Fitting a minibinder to the beta subunit of a C-deglycosylation enzyme

A tyrosine, flanked in its loop by a tryptophan and an arginine, is the landmark of this site on the beta subunit of a C-deglycosylation enzyme from an unclassified Paracoccus. Facing it is a helical minibinder of 86 residues. Every structure and every effect on binding described here comes from computation, not measurement.

The target sequence, which may be one domain of the protein: MMTNVLLEAQSLVARPDGLAIGLRLPWYRSLPLSVIQLDGLRIDGSDIPGEKLRFELNGKLRPLAEMADLTGEYWFVQDSLVLVADHAVAAGGEHEVDVTLSFYPPYIADFRRKSRGIARMKAN

The starting binder: NKHKLKKVNKLIKEIEDLMAKEEVDLKKLEKIFSKMDKIIKLVEGKAPPPDPGIDKYLEKLSNEEKKQEAEFMKELALELKKRLEQ

This is the structural model for those sequences.
Amino acid sequence: MMTNVLLEAQSLVARPDGLAIGLRLPWYRSLPLSVIQLDGLRIDGSDIPGEKLRFELNGKLRPLAEMADLTGEYWFVQDSLVLVADHAVAAGGEHEVDVTLSFYPPYIADFRRKSRGIARMKAN
Amino acid sequence: NKHKLKKVNKLIKEIEDLMAKEEVDLKKLEKIFSKMDKIIKLVEGKAPPPDPGIDKYLEKLSNEEKKQEAEFMKELALELKKRLEQ
Repeated sequence: MMTNVLLEAQSLVARPDGLAIGLRLPWYRSLPLSVIQLDGLRIDGSDIPGEKLRFELNGKLRPLAEMADLTGEYWFVQDSLVLVADHAVAAGGEHEVDVTLSFYPPYIADFRRKSRGIARMKAN
Repeated sequence: NKHKLKKVNKLIKEIEDLMAKEEVDLKKLEKIFSKMDKIIKLVEGKAPPPDPGIDKYLEKLSNEEKKQEAEFMKELALELKKRLEQ
């Protein structure tokens, strides 16, 4: 299922700057970042507000809010996007990760696709 | 448009045929993706742009994952077909 593609298995990492998780694009073609919208991230049932989120792609770590302006930068289907949250998790602890993402392929009018990944995983 | 709908129905049938017999291998999945691009172009007037990373992605999929991708393409094709029926 495409929903199982969004959240990479066992990708939860405890980092000094917060937690990180790996995401895959849940679409069959690569898309520009400007058509990707993170609908939400919950960790152990707690909503993480968007201002606490950054994304790492193409060697760059940037605030989530910048994604909407990136009309010429692509998330390729073979690449992982790392979502970084200013939210501490204990290394070795098991946590529920619940992420929802929408995208709007620019070649399909009035079309929004939503994908959700939810899994329990240990923080590496 | 009846001409477009007939072409879309033919493409959907071809996708179903590729899925029906045995495993959905890399070659079949590439054909299914190409047929999906054609369906989008018929329905919307635009096609997805070239995607240079796609074969590397598809090669890494397991046989079960390839089947799941094909099922997703069929569902998407049926969803887009409804736009022509309005």

The landmark is target Y28, between W27 and R29. The binder's second helix lies against Y28, R29 and the loop carrying target Y107 and I108. A binder loop and the third helix follow, and the fourth helix runs from the target's N-terminus to F111 and R113. Each step makes one edit to the baseline, the best design so far.

Does A to R at position 47 weaken or strengthen the binder's association with the target? Prediction: it weakens it. In this binder loop, arginine only grazes target Y107, as alanine does. A salt bridge appears elsewhere, between binder E75 and target R113, so the contacts do not explain the loss.

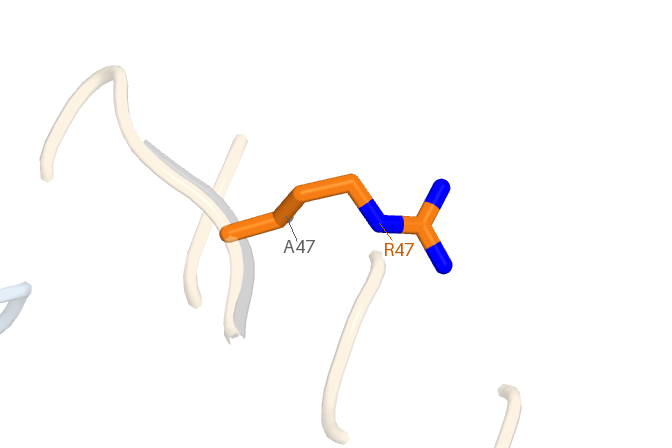
A to R at binder position 47, with the old side chain gray and the new one orange; target residues, blue in the close-ups, are too distant to be drawn here. Here and below, any dashes link polar atoms that lie close in one sampled model; the description keeps to bonds found in a majority of the models.

Is F to V at position 33 an upgrade? Prediction: no, a downgrade. From the second helix, phenylalanine rests against target Y28 and R29, while valine reaches only Y28. Binder I54 also shifts from target V77 to R29. A small branched side chain may cover this surface less well than a ring, and F33 stays.

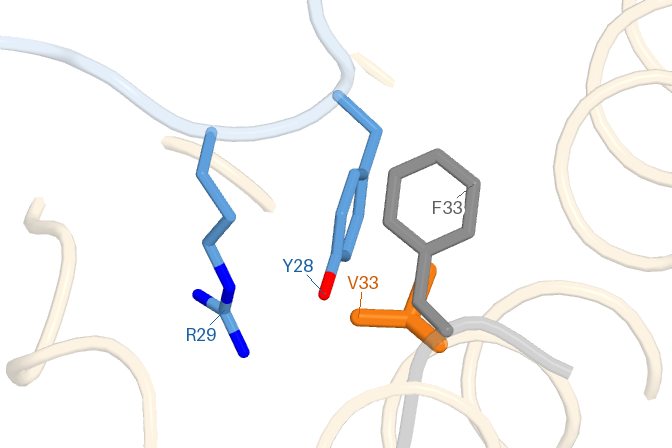
F to V at binder position 33, with target Y28 and R29.

If we introduce D to Q at position 37, does binding go down? Prediction: yes, it drops sharply. Aspartate, on the second helix, hydrogen bonds to target Y28 and forms a salt bridge with R29. Neutral glutamine merely leans on R29, and binder I40 loses touch with target Y28 and I108. New hydrogen bonds from the binder loop do not compensate, which suggests that the charge pair matters.

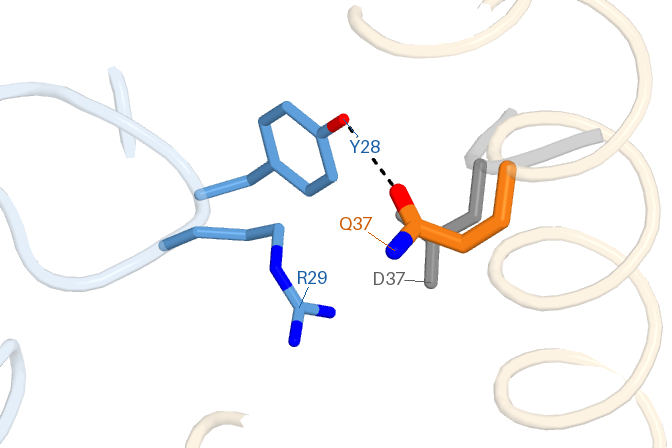
D to Q at binder position 37, with target Y28 and R29.

How does E to F at position 79 affect the bound state? Prediction: its stability is essentially unaltered. Glutamate, on the fourth helix, touches target F111 and pairs with R113. Phenylalanine keeps the F111 contact and gives up the salt bridge, so this charge pair appears dispensable. With nothing gained overall, the baseline stands.

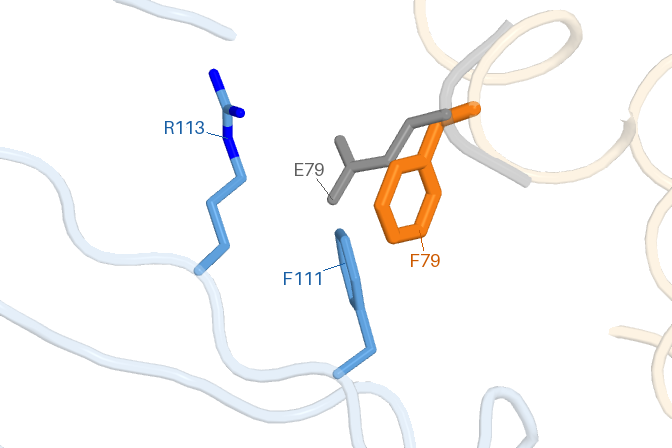
E to F at binder position 79, with target F111 and R113.

Relative to the baseline, does F to Y at position 33 make a tighter or a looser binder? Prediction: neither, and the edit is not kept. Tyrosine retains the ring and the contact with target Y28, though not the one with R29. Losing R29 is therefore unlikely to be the whole reason valine fares worse.

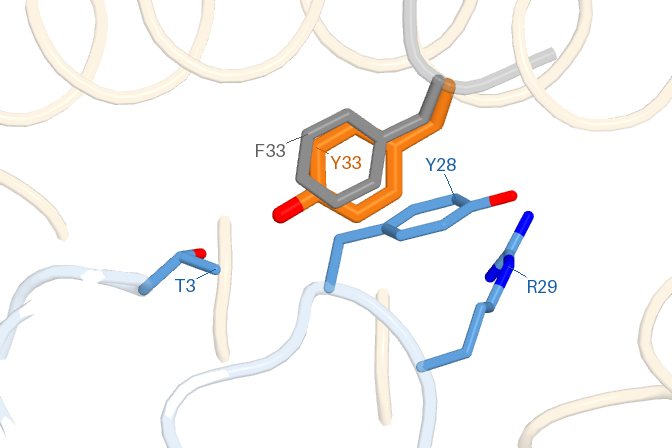
F to Y at binder position 33, with target T3, Y28 and R29.

Would F to I at position 33 leave the binder holding the target any differently? Prediction: yes, more weakly. Like valine, isoleucine meets target Y28 but not R29, and binder P52 also parts from target F76. On this baseline, a flat ring seems to suit the position better than a branched chain.

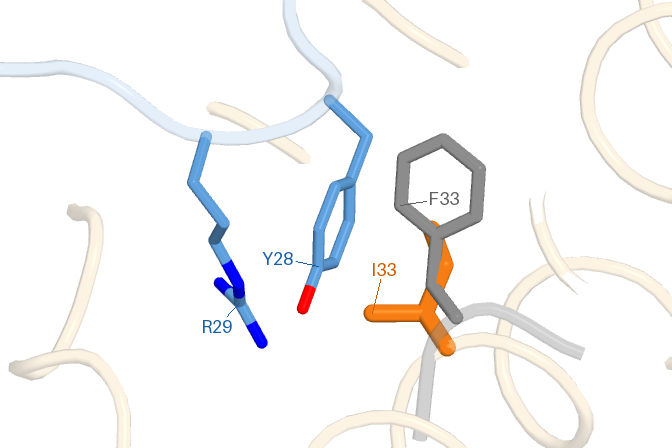
F to I at binder position 33, with target Y28 and R29.

Does M to A at position 36 weaken or strengthen the association? Prediction: it does neither. Alanine on this turn of the second helix still touches target Y28, so methionine's extra length seems to add little. The baseline keeps M36.

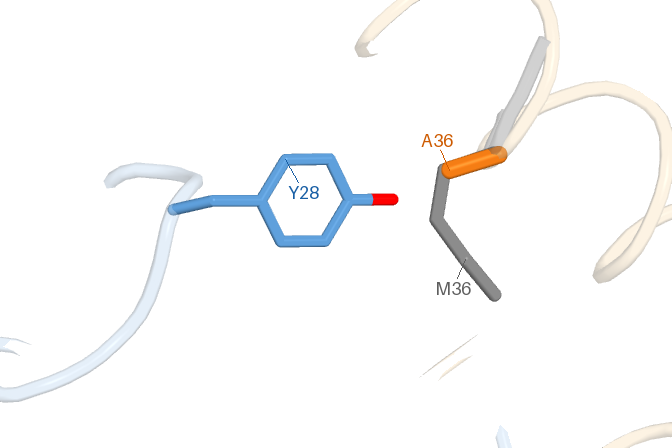
M to A at binder position 36, with target Y28.

Is E to W at position 69 an upgrade? Prediction: yes, an upgrade. Glutamate, on the fourth helix, touches only target M2. Tryptophan spreads across M2, V5, W27 and Y28, linking the target's N-terminal stretch to its aromatic loop. Covering this largely nonpolar patch may help, as may removing a charge from beside it. W69 joins the baseline.

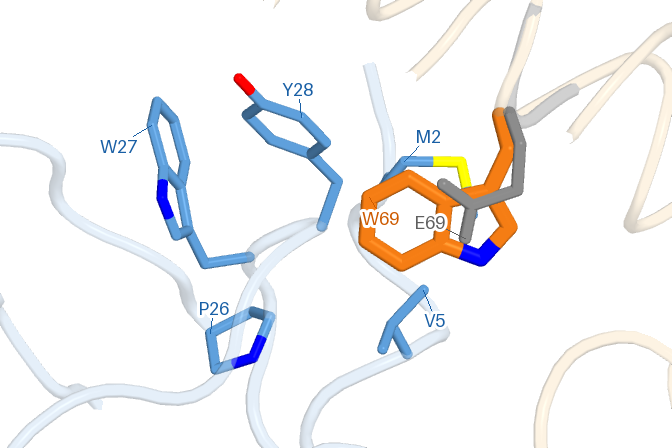
E to W at binder position 69, with target M2, V5, P26, W27 and Y28.

If we now introduce I to F at position 54, does binding go down? Prediction: no, it holds steady. Isoleucine, on the third helix, sits against target V77, whereas phenylalanine only brushes Y28, R29 and V77. The larger side chain finds no snug fit, and I54 stays.

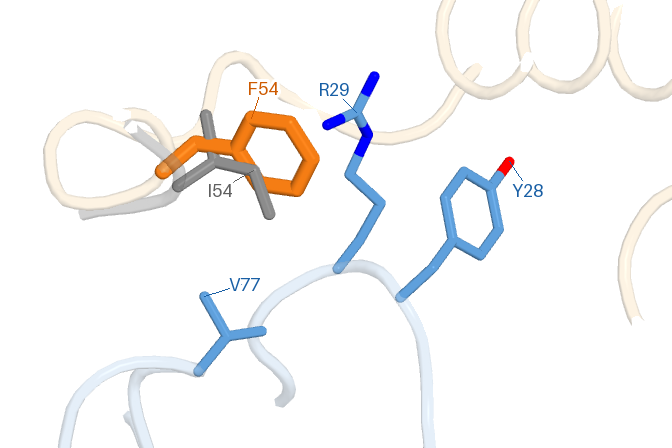
I to F at binder position 54, with target Y28, R29 and V77.

What does W to Q at position 69 do to the bound state? Prediction: it leaves it about as stable. Glutamine trades tryptophan's broad nonpolar contact for a hydrogen bond to target N4, which binder F72 now touches too. The ring is thus not the only solution, and shedding glutamate's charge may be part of the earlier gain. W69 remains in the baseline.

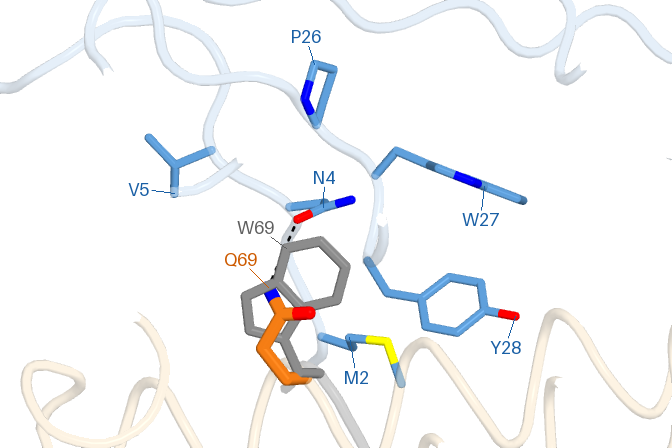
W to Q at binder position 69, with target M2, N4, V5, P26, W27 and Y28.

With W69 in place, does F to Y at position 33 give a tighter or a looser binder? Prediction: neither; affinity roughly matches the baseline. Tyrosine now touches both target Y28 and R29 and hydrogen bonds to the Y28 backbone. Meanwhile binder D37 loses its hydrogen bond to Y28, and I40 loses contact with Y28 and I108. The changes may cancel, and F33 stays.

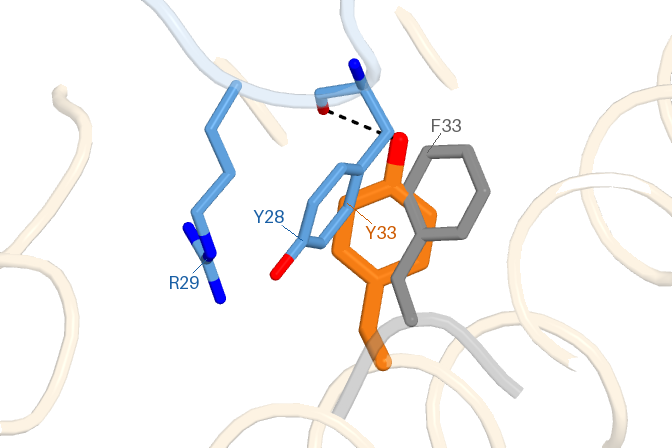
F to Y at binder position 33, with target Y28 and R29.

Would D to V at position 37 change how the binder holds the target? Prediction: yes, it binds far more weakly. Valine can form neither the hydrogen bond to target Y28 nor the salt bridge with R29, and hardly reaches either residue. A polar and a nonpolar replacement have now both cost heavily. Since the previous step sheds the hydrogen bond without penalty, the salt bridge is probably the more important interaction.

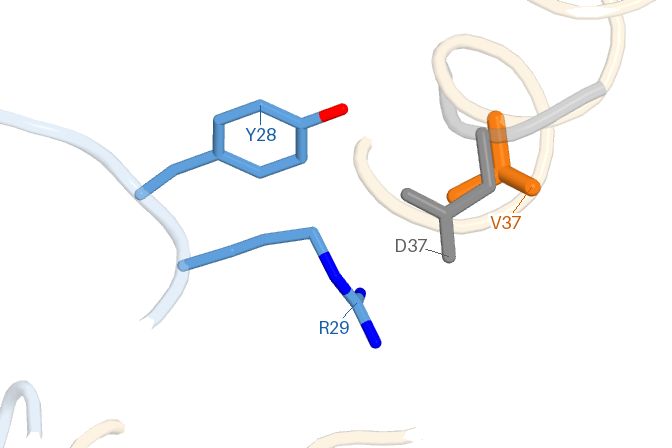
D to V at binder position 37, with target Y28 and R29.

On the present baseline, does F to I at position 33 weaken or strengthen the association? Prediction: it does neither, and is not kept. Isoleucine again holds target Y28 and lets go of R29, but this time binder D51 forms a salt bridge with R29, which may compensate. The preference for a ring at position 33 seems to depend on the rest of the binder.

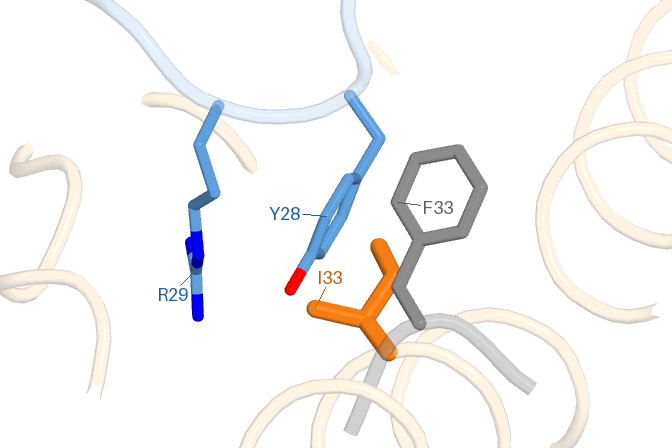
F to I at binder position 33, with target Y28 and R29.

Is E to L at position 44 an upgrade? Prediction: no, a downgrade. At the end of the second helix, glutamate lies against target I108 and hydrogen bonds to the backbone of A109. Leucine preserves the nonpolar contact but cannot accept a hydrogen bond. That is a plausible cause, although contacts along the fourth helix shift too. E44 stays.

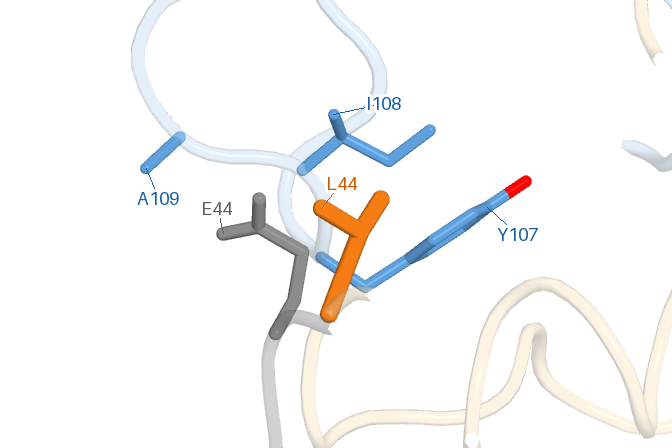
E to L at binder position 44, with target Y107, I108 and A109.

If we introduce E to D at position 79, does binding go down? Prediction: no, it holds steady. The shorter acid loses the salt bridge with target R113 and only skims F111. As with phenylalanine here, breaking that pair costs little, and the baseline is unchanged.

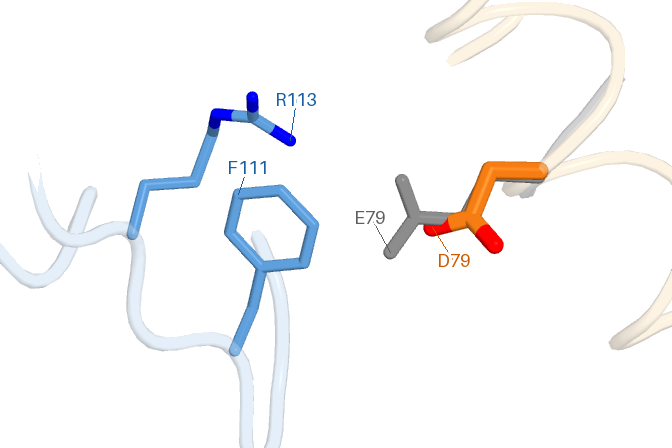
E to D at binder position 79, with target F111 and R113.

How would you characterise the impact of G to N at position 53 on the bound state? Prediction: it is essentially unaltered. At the start of the third helix, glycine and asparagine alike make only glancing contact with target Q78. The added amide finds no partner on the target and is not carried forward.

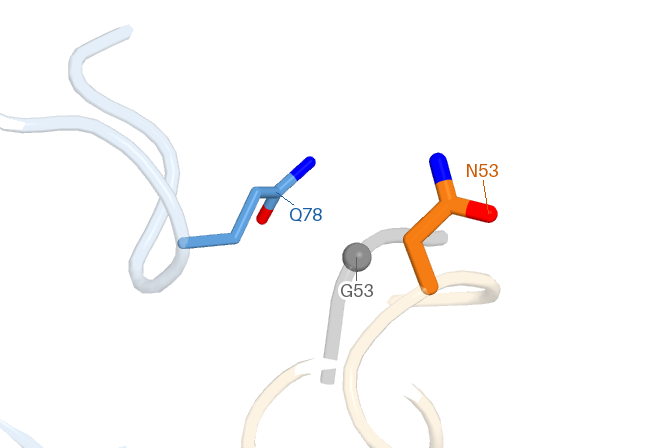
G to N at binder position 53, with target Q78.

Relative to the baseline, does Q to Y at position 68 make a tighter or a looser binder? Prediction: tighter. Glutamine, on the fourth helix, touches target M2, while tyrosine lies along M2, N4 and V5. Binder E64 and E65 also meet M2, with E64 hydrogen bonding to its backbone, though F72 gives up its M2 contact. The ring probably offers the target's N-terminal stretch a broader surface to settle against. Y68 joins the baseline.

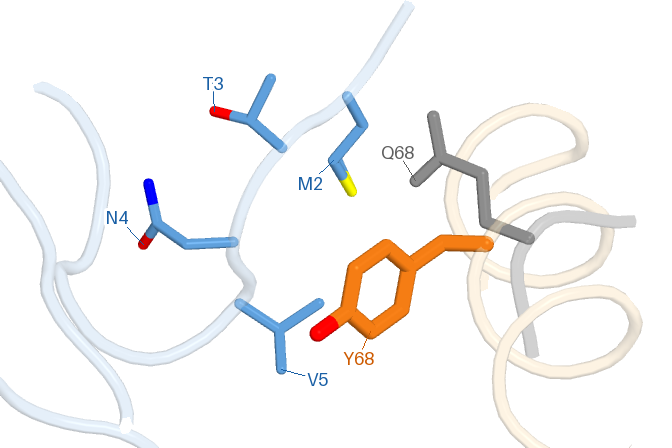
Q to Y at binder position 68, with target M2, T3, N4 and V5.

Would M to G at position 36 leave the binder holding the target any differently? Prediction: no, essentially no differently. Glycine all but abandons the contact with target Y28, while binder I54 picks up target V77. Together with the alanine result, this suggests that the side chain contributes little. M36 is retained.

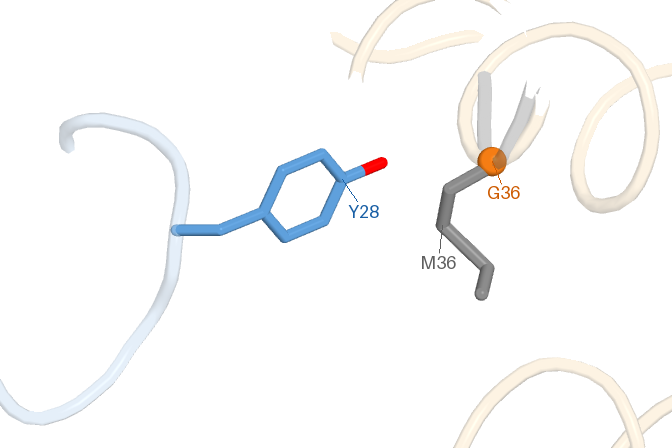
M to G at binder position 36, with target Y28.

The best design overall carries E to W at position 69 and Q to Y at position 68. It is predicted to bind better than the starting binder, and its interface is modelled with confidence.

Its sequence: NKHKLKKVNKLIKEIEDLMAKEEVDLKKLEKIFSKMDKIIKLVEGKAPPPDPGIDKYLEKLSNEEKKYWAEFMKELALELKKRLEQ

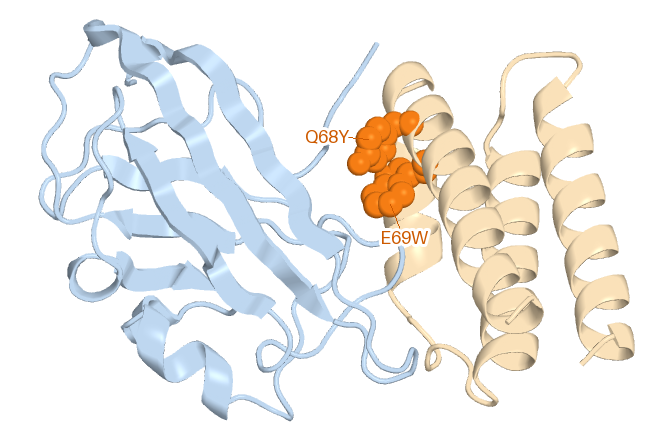
The final complex, with the target pale blue, the binder pale orange and the side chains that differ from the start as orange spheres.

What, then, does this target want from a binder? The predictions favor, above all, aspartate at binder position 37, paired with target R29 beside Y28. They also favor glutamate at position 44, where it can reach the backbone of target A109. On the fourth helix they favor tyrosine at 68, along target M2, N4 and V5, and tryptophan at 69, spanning V5 and the loop from P26 to Y28, although glutamine serves about as well at 69. At position 33, phenylalanine or tyrosine against target Y28 is the dependable choice.

Binder positions 36, 53, 54 and 79 tolerate the replacements tried. Binder I40, D51, F72, L76 and R83 also line the modelled interface, but their contributions are untested. The predictions argue against neutral replacements at 37, leucine at 44, arginine at 47, a return to glutamate at 69, and valine at 33, where isoleucine is tolerated in only one of the backgrounds tried.